# Reshaping a minibinder for a bacterial CENP-V/GFA domain-containing protein

An aspartate stands out on one loop of the target, a bacterial CENP-V/GFA domain-containing protein. In the starting complex, its side chain pairs with arginines of a helical, 93-residue minibinder, while its backbone hydrogen-bonds to a binder asparagine. All structures here are predicted, and each effect comes from a model's assessment of the interface, not from measurement.

The target, possibly one domain of the full protein: MGECAVDREECTMQKYHGECHCGALGIIYRTDIDPMYWRLRHDGCSFCRRHGVVGTSDPAGKLSVNIEDPSKVRYYRFAHRTADFLICGECGVFVAAITDTAQGKRAVINARVLDGVSVDWASVADVHFDDESPPQRADRRSLHWTPVVVT

The starting binder: GYEELAKLAKEFNKNPTEENFEKVEKAGEKVVKKIKNTDLKSPSAVDKYYDAAFAIVNSKELAKLEGEKAAKLLKRARKLRNRVLKALKDAGF

Here is the predicted structure of the unmutated complex.
Amino acid sequence: MGECAVDREECTMQKYHGECHCGALGIIYRTDIDPMYWRLRHDGCSFCRRHGVVGTSDPAGKLSVNIEDPSKVRYYRFAHRTADFLICGECGVFVAAITDTAQGKRAVINARVLDGVSVDWASVADVHFDDESPPQRADRRSLHWTPVVVT
Amino acid sequence: GYEELAKLAKEFNKNPTEENFEKVEKAGEKVVKKIKNTDLKSPSAVDKYYDAAFAIVNSKELAKLEGEKAAKLLKRARKLRNRVLKALKDAGF
């Protein structure tokens, strides 16, 4: 069997696997953007700063989340509580934030959890979204964040 | 610049025709040239270039279409987006 179970666009995209440190919480990030051209961001929010998160996303990509044992996953919300931060409950590694949008669930991933990928770490830029209104934040996430595939 | 690209990308997103994409394509070419020839000093301007680039590929209407013509438009839109992203990275952003 060589056929894809998802739409044809996912079949032409590269797959990038990632996981928390212990392996209990994994992701597959699909994008046709060359890793050297990914937009990489340090969000200055209190959570991302403490975790050293480098965020990336592709609104034309796809994200799959693989959870072997749901009891080992924490869904953390803070501040405006508009996104679930997926953290491994065993090893503490943050892998992705997921929010609901008008187009379905969308996510930003922690690029640091991806395996075997060469990204331009020197290009990481600081961003601060503290001044956004709730509608502005929702618009930004809908424009930038990656569609999540329901498994 | 990025304003024109973003505007035309929005029009393409709502009505994803070949004609509307050609407008986006021309605007995207101008953006690529401007990035290469301009010292982008403002972080907020850089953010707007990224907003415009991702708008090219964020069409709910195109995602609903089937067939070879829709698939070709999506591939062209992704290639244009990637050219803008490359230009931004090459310029140090």

That aspartate is Asp32. The binder's fifth helix runs past it and along the target's Ile33 and Tyr37, while the third helix faces the target's Arg39, Pro59, Leu143 and His144. Each candidate makes one or more replacements in the parent sequence, meaning the best binder design so far.

## Val31Ala/Leu74Lys

What happens when a valine in the second helix shrinks to alanine and a leucine in the fifth becomes lysine? The candidate ranks better, and both replacements enter the parent sequence.

Position 31 has no consistent contact with the target in either form. Lys74 rests against the target's Glu9 as leucine did, and its positive charge may suit that acidic neighbor, though no salt bridge appears. The binder's Arg78 and Asn82 also gain packing with the target's Met13 and Ile33, respectively. Neither replacement can take the credit alone.

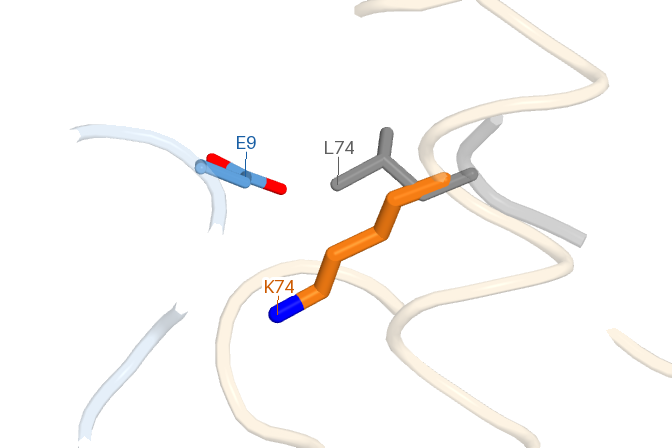
Leu74Lys, with the old side chain in gray, the new one in orange and the target's Glu9 in blue. The close-ups each come from a single predicted structure, whose polar contacts are dashed; the text goes by what most predictions agree on, which may be fewer bonds.

## Phe54Tyr

What does a hydroxyl on the ring of Phe54, in the third helix, do? The predicted effect is negative, so phenylalanine stays.

Phe54 lies against the target's Pro59, Leu143 and His144, whereas tyrosine loses Leu143. The binder's Asp51 gains packing with the target's His144, but Asn58 loses its hydrogen bond to the target backbone at Ser142, and Arg78 parts from the target's Met13 and Ala60. In this sequence, the larger ring seems to shift how the binder sits.

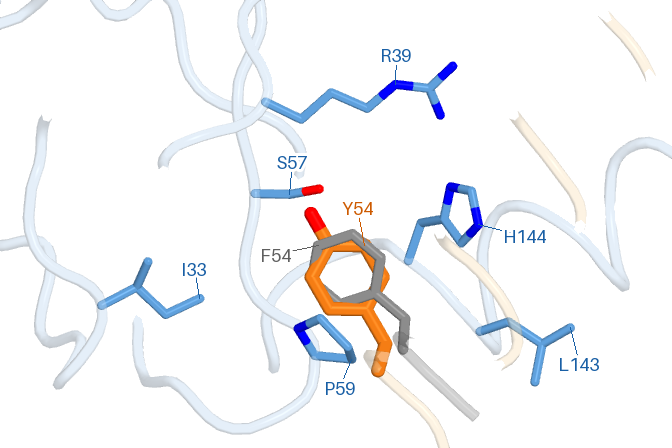
Phe54Tyr among target residues including Pro59, Leu143 and His144.

## Ala55Val

How does a branched side chain fare next door, at position 55? It outperforms alanine in silico and is carried forward.

Alanine only grazes the target's Leu143, while valine packs against it, plausibly burying more nonpolar surface. Nearby, the binder's Asn58 gains contact with the target's Pro59 and a hydrogen bond to the backbone of Leu143.

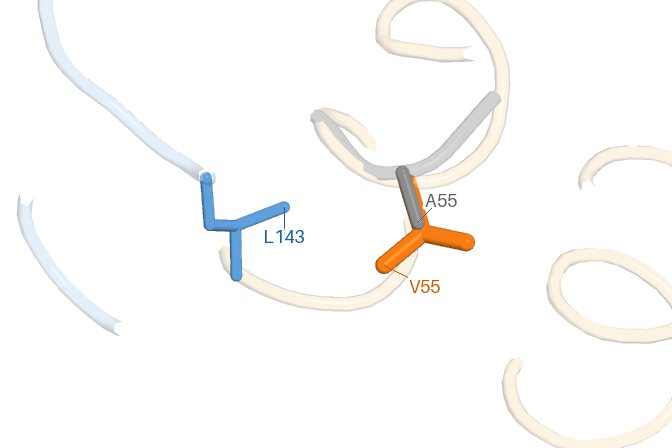
Ala55Val beside the target's Leu143.

## Lys89Leu

What if Lys89, in the fifth helix, gives way to a nonpolar leucine? This is expected to hurt badly, and the parent sequence stands.

Lysine lies along the target's Tyr37 and Ser123 and hydrogen-bonds to Ser123 and the backbone of Trp38. Leucine keeps only the packing with Tyr37. Its side chain cannot donate hydrogen bonds, which probably explains much of the loss.

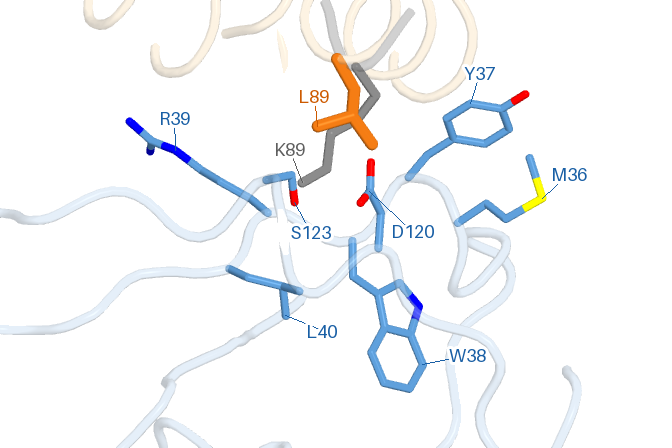
Lys89Leu with the target's Tyr37, Trp38, Ser123 and their neighbors.

## Asn82Gln

Does it matter if the amide at position 82, on the same helix, reaches one carbon farther? It does: the candidate ranks far worse and is dropped.

Asparagine hydrogen-bonds to the target backbone at Asp32 and touches Ile33. Glutamine instead finds the target backbone at Asp34 and leans on Tyr37. The new contacts apparently cannot substitute for the old, so even a conservative replacement can be costly.

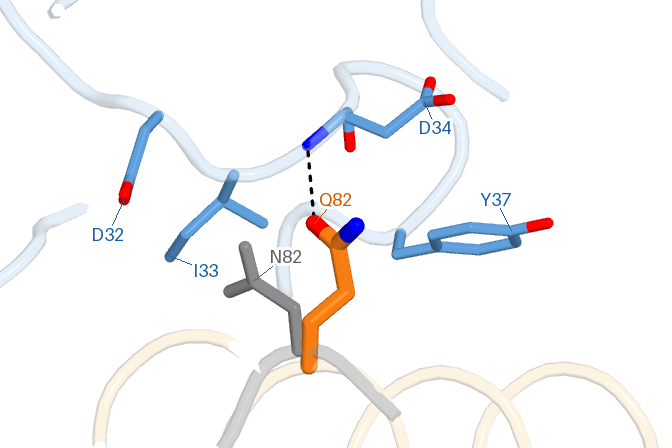
Asn82Gln near the target's Asp32, Ile33, Asp34 and Tyr37.

## Asp51Asn

What follows from removing the charge of Asp51, in the third helix, while keeping its shape? The predicted effect is neutral, and aspartate remains.

Both side chains contact the target's Leu143 and hydrogen-bond to His144. This suggests that a polar group of that size is enough, charged or not.

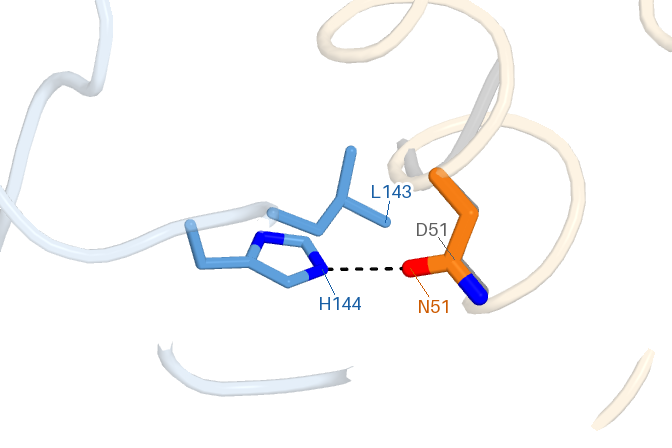
Asp51Asn beside the target's Leu143 and His144.

## Ala71Leu

How does the model respond to more bulk at position 71 of the fifth helix? The candidate ranks about level with the parent sequence and is not adopted.

Alanine scarcely reaches the target's Glu9, whereas leucine meets both Asp7 and Glu9. The binder's Arg78 also adds packing with Glu9 and a hydrogen bond to the target's Thr12. These additions bring no evident benefit, perhaps because acidic residues offer leucine little nonpolar surface.

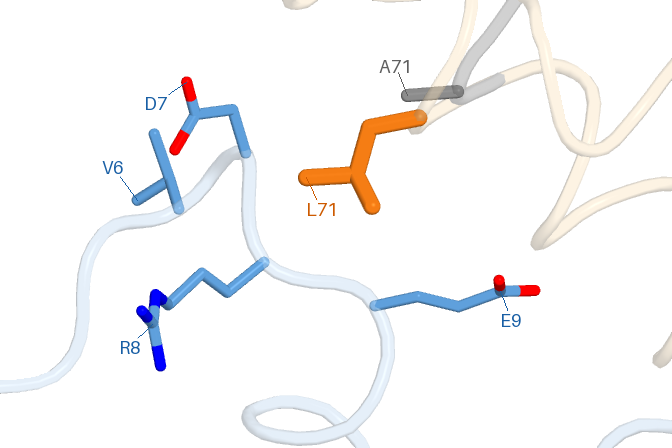
Ala71Leu alongside the target's Val6, Asp7, Arg8 and Glu9.

## Leu85Arg

What comes of exchanging Leu85, in the fifth helix, for a long, charged arginine? By the model, this candidate is far less likely to bind, so leucine is kept.

Leucine makes a hydrophobic contact with the target's Ile33, but arginine cannot be placed reliably. Burying a charge against isoleucine would be costly, although that explanation remains an inference without a dependable structure.

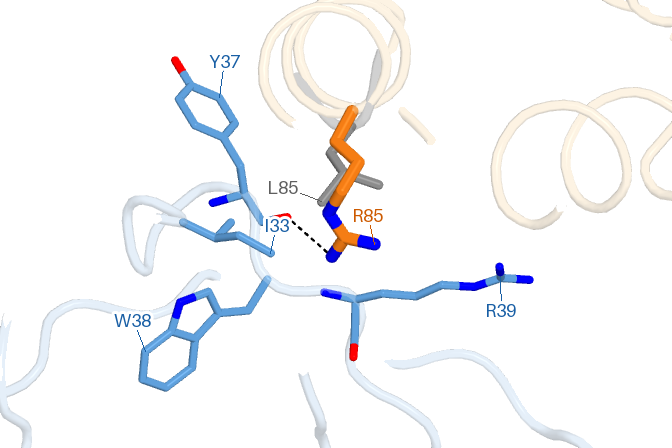
Leu85Arg with the target's Ile33, Tyr37, Trp38 and Arg39.

## Asn58Ser/Lys89Leu

What if leucine at 89 comes with a serine at 58, in the loop after the third helix? The pair underperforms by a wide margin in silico, and neither replacement is retained.

In the parent sequence, Asn58 touches the target's Pro59 and Leu143 and hydrogen-bonds to Arg106 and the backbone of Ser142 and Leu143. Lys89 bonds to the target's Trp38 and Ser123. Where the new residues sit is uncertain, and since Lys89Leu is very damaging alone, serine's share is unknown.

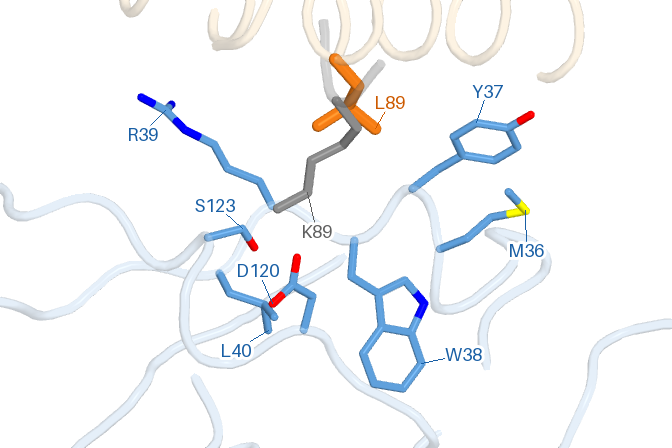
Lys89Leu in this pair, near the target's Tyr37, Trp38 and Ser123.

## Arg78Lys/Leu85Val

How do two fifth-helix replacements fare when each keeps its chemical class? Their predicted effect is strongly negative, leaving the parent sequence unchanged.

Lys78 preserves arginine's salt bridges to the target's Glu9 and Asp32 but loses its packing with Met13 and Ala60. Val85 gives up the target's Ile33 and merely brushes Tyr37. Shape and reach seem to matter here, though the loss cannot be assigned to either position.

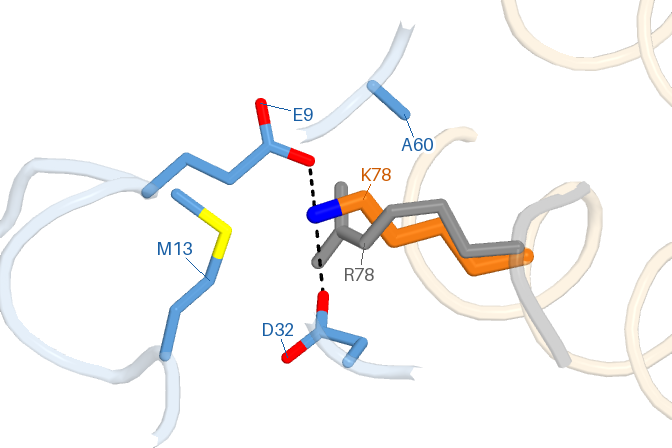
Arg78Lys among the target's Glu9, Met13, Asp32 and Ala60.

## Tyr50Lys/Lys89Leu

And if Lys89Leu is paired with a lysine at position 50, in the third helix? The candidate ranks much worse and is set aside.

Tyr50 normally lies against the target's Arg39, and Lys89 against its Tyr37 and Ser123. The model gives no trustworthy placement for either replacement. Lysine might repel Arg39, but Lys89Leu alone could account for a large loss.

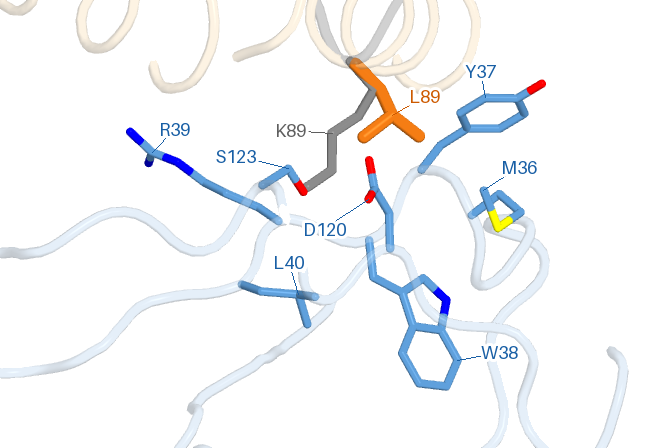
Lys89Leu, with the candidate laid onto the earlier design's pose, near the target's Tyr37, Trp38, Arg39 and Ser123.

## Lys60Glu

What does reversing the charge at position 60, in the fourth helix, do? It is expected neither to help nor to hurt, and lysine stays.

Lysine makes only glancing contact with the target's Gln103, while glutamate settles against it. Glutamine is uncharged, so it may have little preference between them.

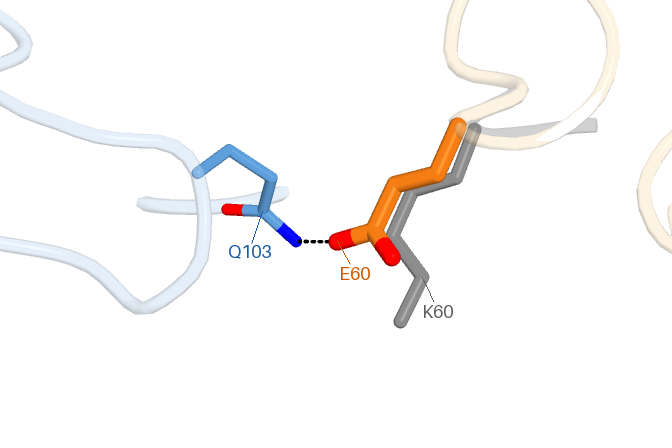
Lys60Glu next to the target's Gln103.

## Arg81Glu

What about a charge reversal at position 81, in the fifth helix? The model makes this candidate much less likely to bind, and it is discarded.

Arg81 forms salt bridges with the target's Asp32 and Asp58 and rests on Ile33. Glutamate has no reliable modelled position. It would bring a negative charge toward those aspartates, making repulsion and lost pairing the likely causes.

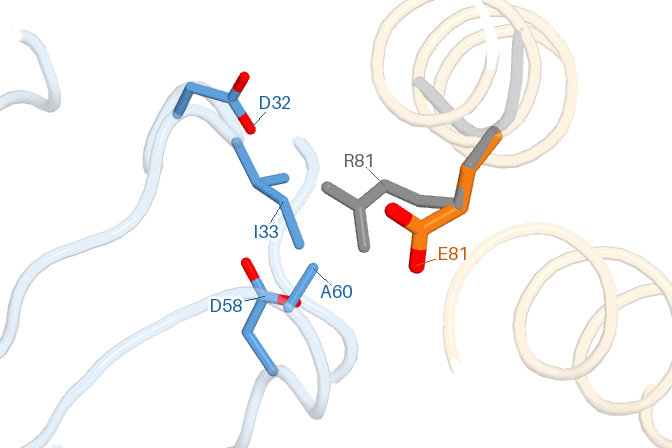
Arg81Glu, superimposed on the earlier design's pose, with the target's Asp32, Ile33, Asp58 and Ala60.

## Asn58Ile

How does a hydrophobic isoleucine do at loop position 58? It underperforms in silico, so asparagine remains.

Isoleucine keeps contact with the target's Pro59 but loses Leu143 and all of asparagine's hydrogen bonds. The binder's Phe54 gains the target's Ile33, yet both Phe54 and Val55 leave Leu143, and Arg78 leaves the target's Met13. The amide may help hold the neighboring helix in place.

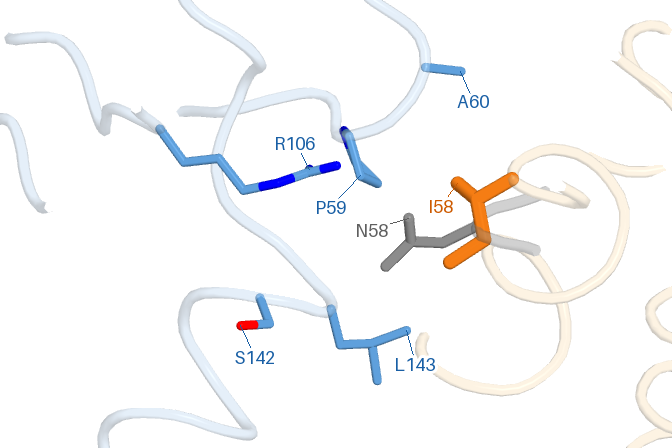
Asn58Ile with the target's Pro59, Ala60, Arg106, Ser142 and Leu143.

## Asp90Asn

What is the effect of neutralizing Asp90, late in the fifth helix? The ranking is essentially unchanged, and the replacement is not taken up.

Either residue only skims the target's Tyr37, so there is probably little here to gain or lose.

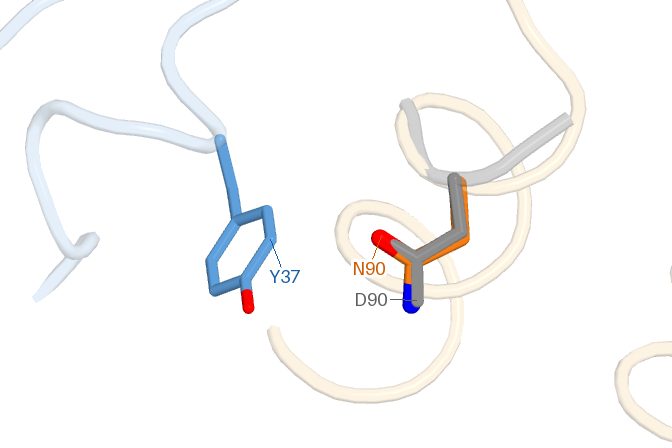
Asp90Asn near the target's Tyr37.

## Phe54Tyr

How does tyrosine at 54 fare in the present parent sequence? This time the predicted effect is positive, and the replacement is kept.

Tyr54 now retains phenylalanine's contacts with the target's Pro59, Leu143 and His144. Only Ala55Val separates this candidate from the earlier tyrosine candidate, so valine may steady the helix against Leu143 and let the larger ring fit. The unchanged contacts do not explain why tyrosine comes out ahead.

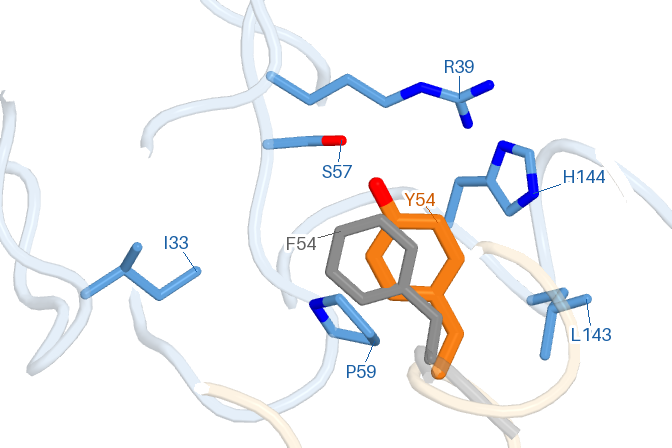
Phe54Tyr with target residues including Arg39, Pro59, Leu143 and His144.

## Lys89Leu

With Tyr54 in place, what does leucine at 89 do? It is again expected to hurt greatly, and lysine is retained.

Leucine still meets the target's Tyr37, but the hydrogen bonds to Ser123 and the Trp38 backbone disappear, which again seems the likeliest cause. The binder's Arg78 also loses touch with the target's Met13.

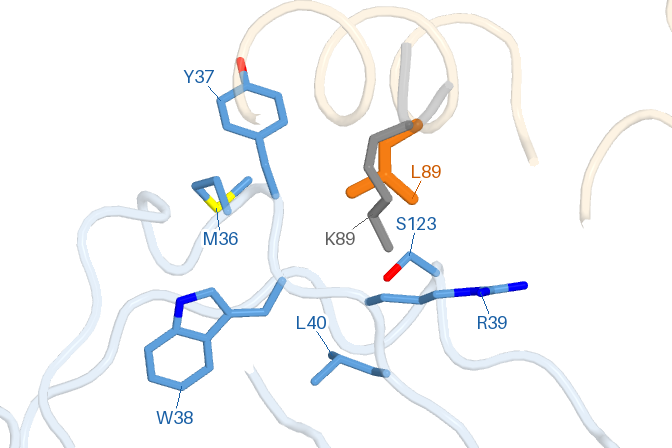
Lys89Leu beside target residues including Tyr37, Trp38 and Ser123.

## Val31Ala/Phe54Tyr/Ala55Val/Leu74Lys

The best design carries these four replacements. It ranks far better than the start, and its interface is predicted with confidence.

Its sequence: GYEELAKLAKEFNKNPTEENFEKVEKAGEKAVKKIKNTDLKSPSAVDKYYDAAYVIVNSKELAKLEGEKAAKLKKRARKLRNRVLKALKDAGF

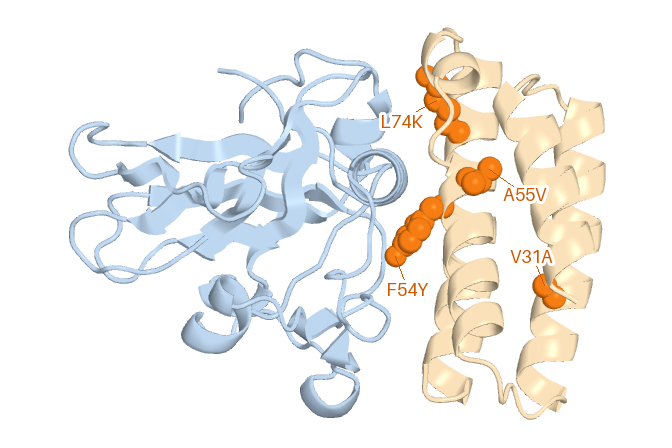
The final complex, with the target in pale blue, the binder in pale orange and the side chains that differ from the start as orange spheres.

What, then, does this target want from a binder? Along the fifth helix, the predictions favor arginines at 78 and 81 for the acidic patch formed by the target's Glu9, Asp32 and Asp58. They also favor the short amide of Asn82 at the target's Asp32 backbone and a nonpolar Leu85 against its Ile33. Lys86 and Lys89 lie on the target's Tyr37, with Lys89 also supplying hydrogen bonds.

Along the third helix, the favored design keeps Asp47 and Tyr50 at the target's Arg39, Val57 at its Ala60, and a small polar residue at 51 for its His144. An aromatic ring at 54 covers the target's Pro59, Leu143 and His144, with tyrosine preferred only once Val55 is present, and Asn58 hydrogen-bonds from the following loop. Val55 and Lys74 are carried along, though neither is among the steady contacts of the final model.

The predictions argue against a negative charge at 81, a longer amide at 82, arginine at 85, and nonpolar replacements for the hydrogen-bonding residues at 58 and 89. They are largely indifferent to the changes tried at 60, 71 and 90.